A tyrosine on one of the target's helices lies in the middle of the binding site, among hydrophobic side chains and with charged residues toward the edges. The target is an immunity protein 30 domain-containing protein from Lactococcus lactis subsp. cremoris, possibly a single domain of it, and the binder is a helical miniprotein of 87 residues. All structures and binding outcomes here are computational estimates, and none has been measured.

Target sequence: MINQKLKLLIKERFKVGDFSGVKEILKSSNLEEISGILLGLGMDSDNDLSPYFFILELIFDDEKASLHDIAFTLLSYPFCWIPGAYQIALRHEQRAIKLEPSNFDYKKRILNLAIIPEHVLPIEEAANYAREVLKIFPQHKKSLEIMKRLAKNTKKQKDKK

Starting binder: MKLEELKEELEEFKEAEKGKQDKEELIEALKDFMFDLFIYFKDHGKKYKKERKKLFKKLFEALEKKDVEEALERFEEIIEFLEKISQ

Predicted complex (target, then binder):
């Protein structure tokens, strides 16, 4: 309910490219509210990249892992139809991990890019993240699937030789 | 992934919600499941783009609020829609 009023105000500011105005509107908002508003705008209109460009503005102002994770989410859901979106999402989530290497949520989410048909994240690199996740979350399904796919490839190569 | 596998996974989450799973861990696991479901919908419900946007917006909002019960209801609504269009 409250987010709808802010979302409409922000939508109007995006129409005229007023990112400073959007920052002012959001000055008292926490990150979860900012994320929800931007993702909602992307879901409403997946041909308007203003939410993604705005998050890039915030990253430029003060680079934080959580902003990269929002960028990853925008590119993985509303904007995933854009050519190269998954590759750009990968770079954002890789940066989030580098900035906060102890945050297992980013390591869990990046695995999404190894299991999509495009296989944007190579299986060997995904397995490194999956091993870290499994040390703390031994039942994490995507991590287990990644390890199973890696083991299958290794066994297949040995059987040929 | 098959629709039956997604239905099975939803039932596992319902049991985890009843059991004793850490709420924060459950929310993060549900976000991973949301991605799998979104990809499935993208692949099997191409002509229902408007419905996809509406259904996933409600699911995203429930997860943002960390409302596990509401999120599970939104997941079920999406799977029921997918069942209907697969006939």

The central tyrosine is the target's Tyr77. In the starting model, binder helix 2 lies across it and the target's Ile116, while helix 3 covers the target's Gly36 and Leu39 and pairs lysines with its Asp44 and Asp46. Each candidate makes replacements in the incumbent, the best binder so far, and is compared with it.

## Candidate 1

This candidate has arginine in place of both Glu28 and Lys66. Glu28, on helix 2, forms a salt bridge with the target's Arg109 while lying against its similarly charged Asp105. Lys66, in a loop, pairs with the target's Glu32.

Predicted affinity stands below that of the incumbent, which is retained. Arg66 preserves the salt bridge, but Arg28 finds no stable partner. Nearby, binder Phe35 loses its packing on the target's Ile116 and its backbone hydrogen bond to Tyr77, although a few contacts form elsewhere. A positive charge facing the target's Arg109 may unsettle helix 2, but the two replacements are not tested separately.

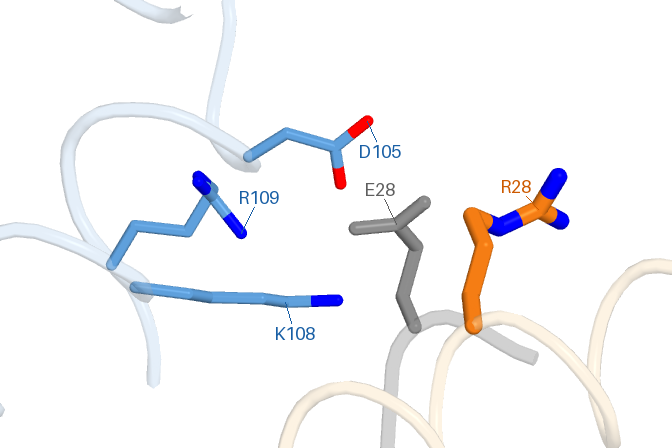
Arginine (orange) in place of Glu28 (gray), with the target's Asp105, Lys108 and Arg109 (blue). Each close-up shows one of several predicted models, with close polar atoms joined by dashes; the text goes by what most predictions agree on, which may be fewer bonds.

## Candidate 2

Helix 2 receives aspartate in place of Glu25 and glutamate in place of Asp36. Glu25 only grazes the target's Phe137, whereas Asp36 forms a salt bridge with its Lys142.

The computed affinity registers as essentially flat, and the incumbent stays. Asp25 makes no lasting contact, and Glu36 merely brushes the target's Ile115 and Lys142. Binder Asp32 takes up the salt bridge to Lys142, which suggests that either acidic position can serve this lysine.

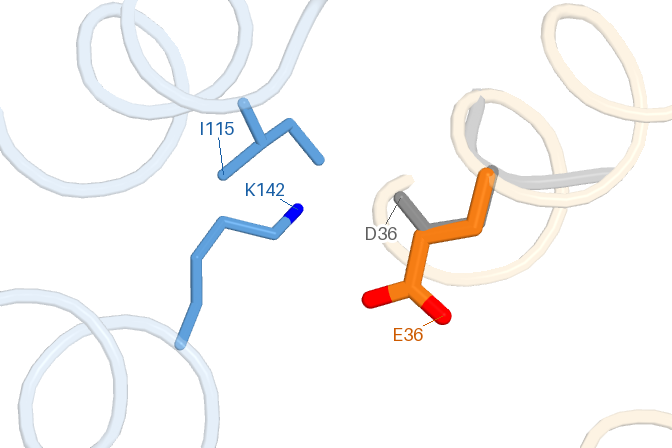
Glutamate in place of Asp36, with the target's Ile115 and Lys142.

## Candidate 3

The replacements are isoleucine in place of Phe38, histidine in place of Asp43 and arginine in place of Lys49. On helix 2, Phe38 rests against the target's Tyr77 and Cys80, and Asp43 has no regular partner. Lys49, on helix 3, pairs with the target's Asp46.

The modelled interaction benefits, and this candidate becomes the incumbent. Ile38 still meets Tyr77, and Arg49 keeps the salt bridge. His43 adds packing on the target's Pro117 and a hydrogen bond to its Glu118, while binder Glu28 loses its contacts. Exchanging an acid near Glu118 for a ring that can donate a hydrogen bond is a plausible source of the gain, though the credit belongs to the three replacements together.

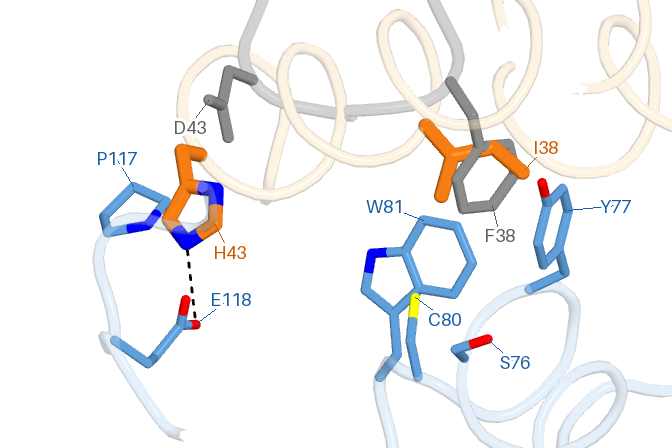
Isoleucine in place of Phe38 and histidine in place of Asp43, with target residues including Tyr77, Cys80, Pro117 and Glu118.

## Candidate 4

The sole change is isoleucine in place of Lys42, on helix 2. The lysine lies along the target's Cys80, Trp81 and Tyr86, hydrogen-bonds to the Cys80 backbone and forms a salt bridge with Glu118.

Predicted affinity stands far below that of the incumbent, so the replacement is dropped. Ile42 makes only glancing contact with Cys80 and Tyr86, and binder Phe35 comes away from the target's Tyr77. Lysine probably suits this spot because its long carbon chain packs against the rings while its amine reaches polar partners. A short, branched hydrocarbon has neither that reach nor the charge.

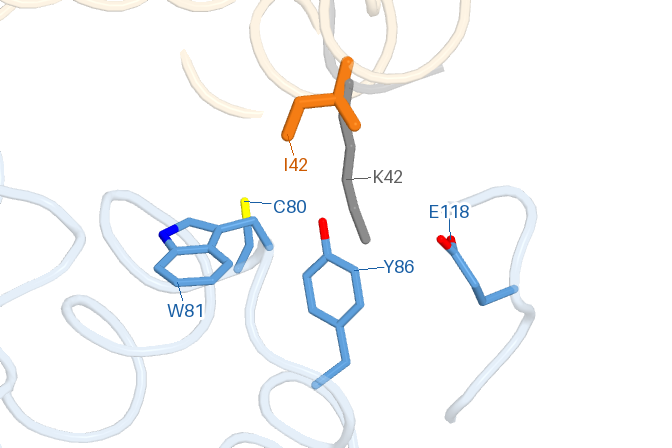
Isoleucine in place of Lys42, with the target's Cys80, Trp81, Tyr86 and Glu118.

## Candidate 5

This candidate has leucine in place of both Ile38 and Lys42, and tyrosine in place of Phe60. Ile38 contacts the target's Tyr77, and Lys42 makes the contacts just described. Phe60, on helix 3, covers the target's Gly36, Leu39, Gly40 and Met43.

The computed affinity drops sharply, and the incumbent is kept. The complex cannot be modelled with confidence, so no new contacts can be assigned. Leucine, like isoleucine, lacks the amine of Lys42, which may contribute, but the other replacements could matter as well.

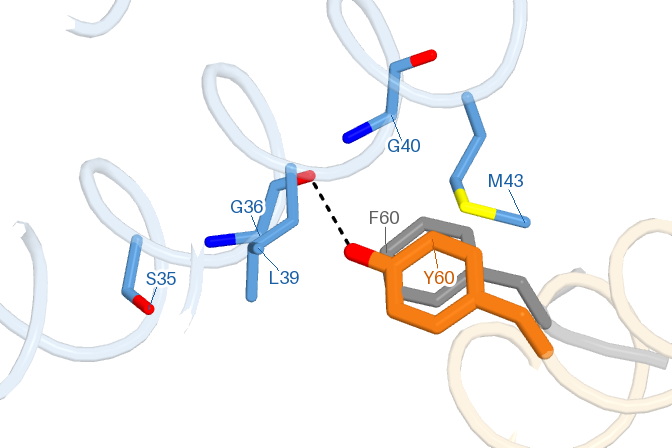
Tyrosine in place of Phe60, with target residues including Gly36, Leu39, Gly40 and Met43.

## Candidate 6

Here the binder has phenylalanine in place of Lys31 and valine in place of Ile78. Lys31, on helix 2, engages the target's Tyr77 through a backbone hydrogen bond. Ile78, on helix 4, has no regular contact with the target.

The predicted interaction benefits, and both replacements pass into the new incumbent. Phe31 retains the hydrogen bond and lays its ring against the target's Thr73 and Tyr77, while binder Ile39 gains contact with the target's Tyr86. Val78 remains outside the interface. Fuller hydrophobic cover around Tyr77 is the likelier explanation, although no candidate isolates it.

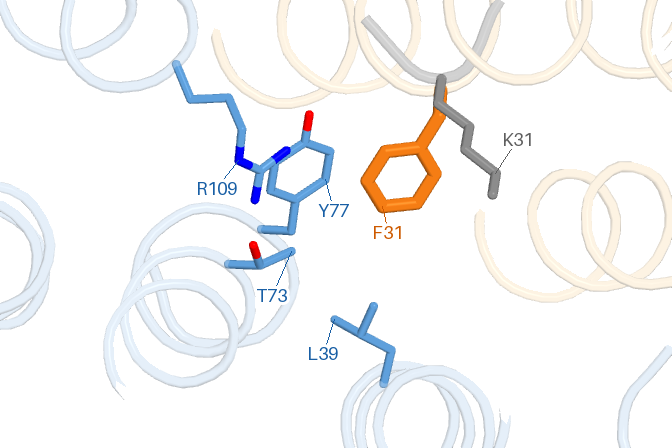
Phenylalanine in place of Lys31, with the target's Leu39, Thr73, Tyr77 and Arg109.

## Candidate 7

Helix 3 carries isoleucine in place of Lys53, which lies against the target's Asp46.

Predicted affinity stands below that of the incumbent, and the lysine stays. Ile53 also touches Asp46, while binder Lys65 loses contact with the target's Met1. Lys53 forms a salt bridge with Asp46 in some of the other models, so a positive charge probably suits this acidic patch better than packing alone.

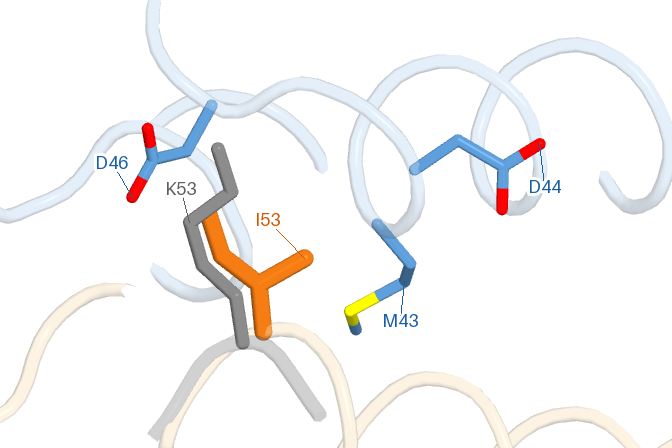
Isoleucine in place of Lys53, with the target's Met43, Asp44 and Asp46.

## Candidate 8

The replacements are tryptophan in place of Phe35, lysine in place of His43 and leucine in place of Lys46. Phe35 sits among the target's Ser76, Tyr77, Asn112 and Ile116, and His43 meets its Pro117 and Glu118. Lys46, in a binder loop, has no stable partner.

The computed affinity falls steeply, leaving the incumbent unchanged. No reliable binding arrangement emerges. Tryptophan may be too large for the space that Phe35 fills, but its effect cannot be separated from those of the other replacements.

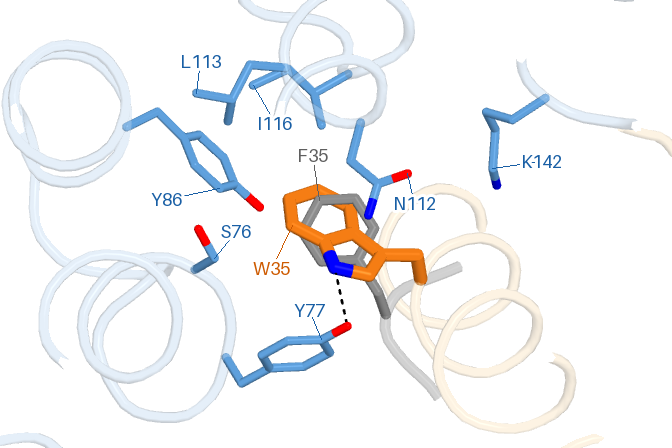
Tryptophan in place of Phe35, with target residues including Ser76, Tyr77, Asn112 and Ile116.

## Candidate 9

This candidate has arginine in place of Lys57, a helix 3 residue that forms a salt bridge with the target's Asp44.

The modelled interaction is essentially unaffected, and the incumbent keeps its lysine. Arg57 forms the same salt bridge, so either long, positive side chain appears adequate here.

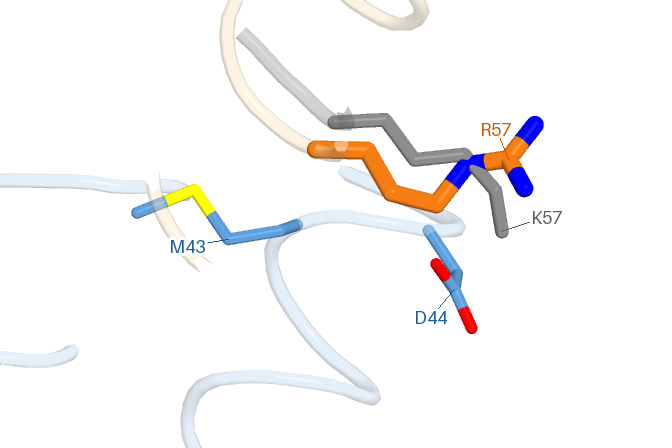
Arginine in place of Lys57, with the target's Met43 and Asp44.

## Candidate 10

Late in helix 3, the binder has asparagine in place of Glu64, which rests against the target's Ile2.

Predicted affinity stands far below that of the incumbent, which is retained. Asn64 still touches Ile2 and adds a hydrogen bond between its backbone and that of the target's Met1. On helix 2, however, Phe31 loses its packing on the target's Thr73 and Tyr77, and Asp32 its salt bridge to Lys142. The binder may sit differently as a whole, for reasons the local contacts do not reveal.

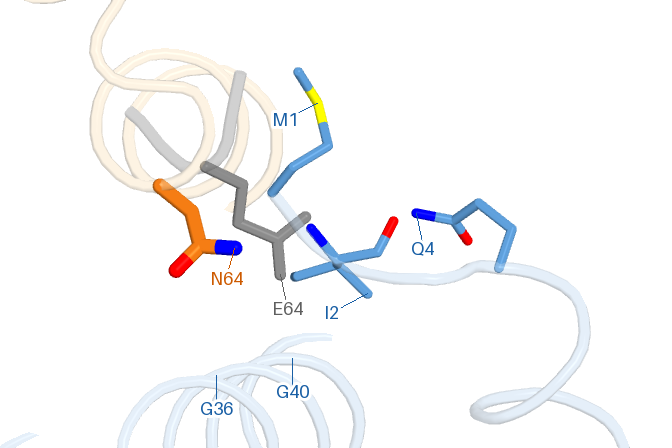
Asparagine in place of Glu64, with target residues including Met1, Ile2 and Gln4.

## Candidate 11

The replacements are isoleucine in place of Leu30, leucine in place of Phe33 and alanine in place of Lys65. The first two, on helix 2, make no sustained contact with the target. Lys65, on helix 3, touches the target's Met1.

The computed affinity is sharply down, and none of the three is carried forward. None of the new side chains holds a contact with the target. Binder Phe31 trades the target's Thr73 for Leu39, Arg49 loses its salt bridge to Asp46, and binder Phe41 and Phe56 meet the target's Trp81. Leu30 and Phe33 may support the binder's own core, so altering them could shift the helices, though the lost Lys65 contact may also count.

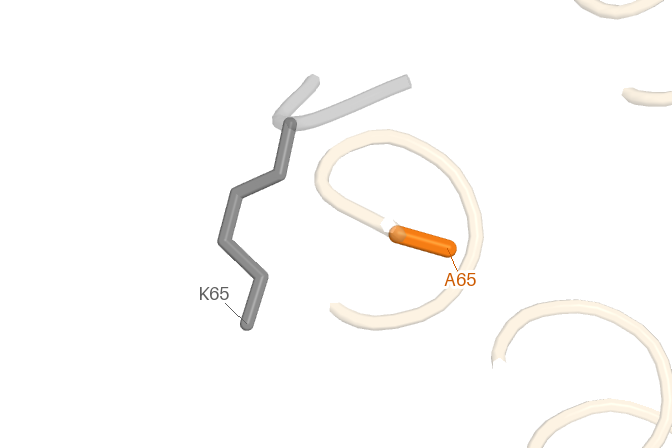
Alanine in place of Lys65, with the previous binder superposed on the new pose and no target residue near enough to draw.

## Candidate 12

This candidate has isoleucine in place of Glu64, the neighbour of the target's Ile2.

The predicted interaction suffers greatly, and the glutamate stays. Ile64 makes no persistent contact, and binder Phe31 again loses its packing on the target's Thr73 and Tyr77. Asparagine and isoleucine both remove a negative charge and both branch closer to the backbone than glutamate, which is less favourable in a helix. Either property might affect how the binder sits, but the contacts do not settle the cause.

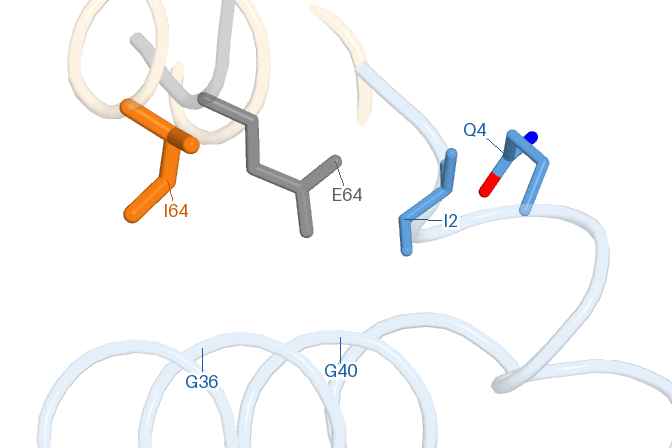
Isoleucine in place of Glu64, with the target's Ile2, Gln4, Gly36 and Gly40.

## Candidate 13

The binder has proline in place of Phe35 and tyrosine in place of Phe60. Phe35 contacts the target's Ser76, Tyr77, Asn112 and Ile116, and Phe60 its Leu39, Gly40 and Met43.

Predicted affinity stands far below that of the incumbent, and both replacements are discarded. Pro35 reaches only Tyr77, while Tyr60 keeps the packing and adds a hydrogen bond to the backbone of the target's Gly36. Binder His43 loses its hydrogen bond to the target's Glu118, and Asp32 its salt bridge to Lys142. Proline probably underfills the space and distorts helix 2, but this pair does not show how the loss is shared.

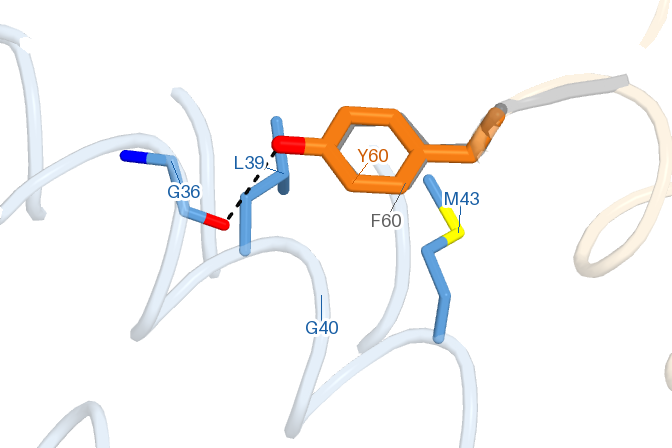
Tyrosine in place of Phe60, with the target's Gly36, Leu39, Gly40 and Met43.

## Candidate 14

Helix 1 carries valine in place of Glu9. The glutamate pairs with the target's Lys141 in the starting model but has no consistent partner in the incumbent.

The computed affinity rises, and this candidate becomes the incumbent. Val9 has no consistent partner either, so the contacts do not explain the gain. An indirect effect on the binder's own helix packing is possible.

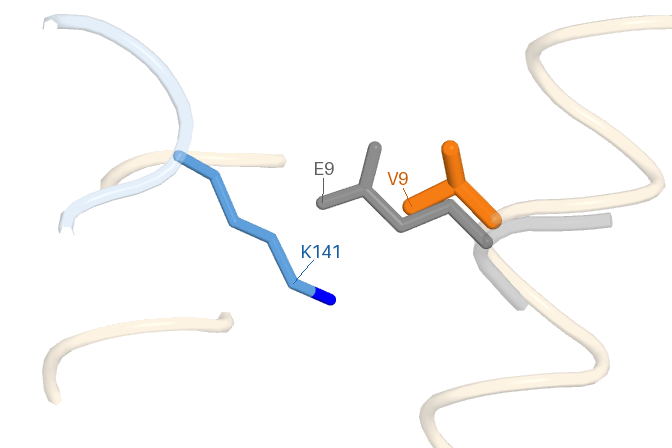
Valine in place of Glu9, with the target's Lys141.

## Candidate 15

Tyrosine in place of Phe60 is now the only replacement. The phenylalanine lies over the target's Gly36, Leu39, Gly40 and Met43.

The modelled interaction suffers greatly, and the incumbent stands. Tyr60 hydrogen-bonds to the Gly36 backbone and packs against the target's Ile2, Leu39, Gly40 and Met43, but binder Phe31 loses its hold on the target's Thr73 and Tyr77. Glycines let a ring lie close to the target's helix, and making room for a hydroxyl there may displace the binder. Every candidate containing Tyr60 fares far worse, and this one shows that the tyrosine alone is enough.

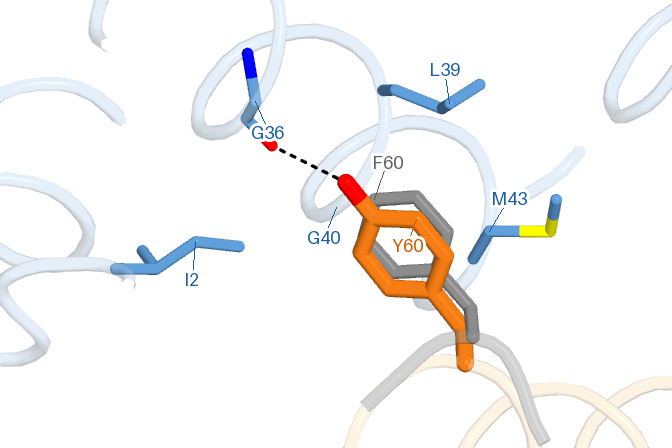
Tyrosine in place of Phe60, with the target's Ile2, Gly36, Leu39, Gly40 and Met43.

## The final design and what the target favors

The best design overall is candidate 14, which carries Val9, Phe31, Ile38, His43, Arg49 and Val78. Its interface is modelled with confidence, and it is predicted to bind far better than the starting design.

Final binder: MKLEELKEVLEEFKEAEKGKQDKEELIEALFDFMFDLIIYFKHHGKKYRKERKKLFKKLFEALEKKDVEEALERFEEVIEFLEKISQ

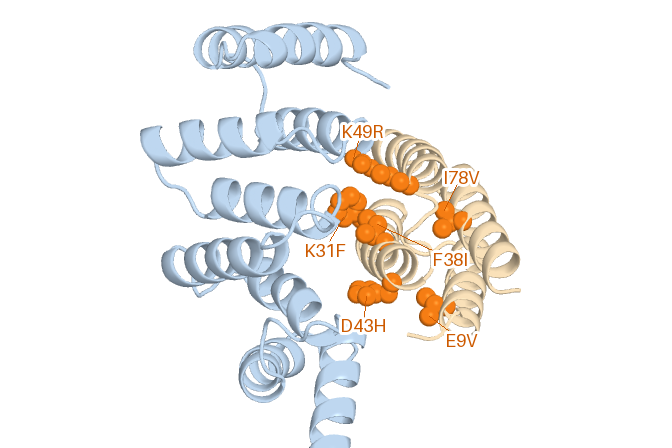
The final complex, with the target in pale blue, the binder in pale orange and side chains that differ from the start as orange spheres.

The predictions favor hydrophobic cover around the target's Tyr77, supplied by binder Phe31, Met34, Phe35 and Ile38, with Phe35 and Ile39 reaching the target's Ile116. They also favor phenylalanine at binder position 60, over the target's Gly36, Leu39, Gly40 and Met43. Between these patches and the target's Glu118, lysine at position 42 provides both packing and charge, and histidine at 43 meets Pro117 and Glu118.

At the edges, the models favor complementary charges. Binder positions 49, 52, 53 and 57 are basic opposite the target's Asp44 and Asp46, as is position 66 opposite its Glu32. Positions 12, 32 and 36 are acidic opposite the target's Lys141 and Lys142. Glutamate is preferred at 64 and valine at 9, for reasons that remain unclear.

The predictions argue against aliphatic replacements for Lys42 or Lys53, tyrosine at 60, and asparagine or isoleucine at 64. Arginine at 28, tryptophan or proline at 35, and changes to Leu30 and Phe33 are also suspect, though seen only in combinations. A new hydrogen bond is not enough to recommend a replacement when it comes with the loss of packing around the target's Tyr77.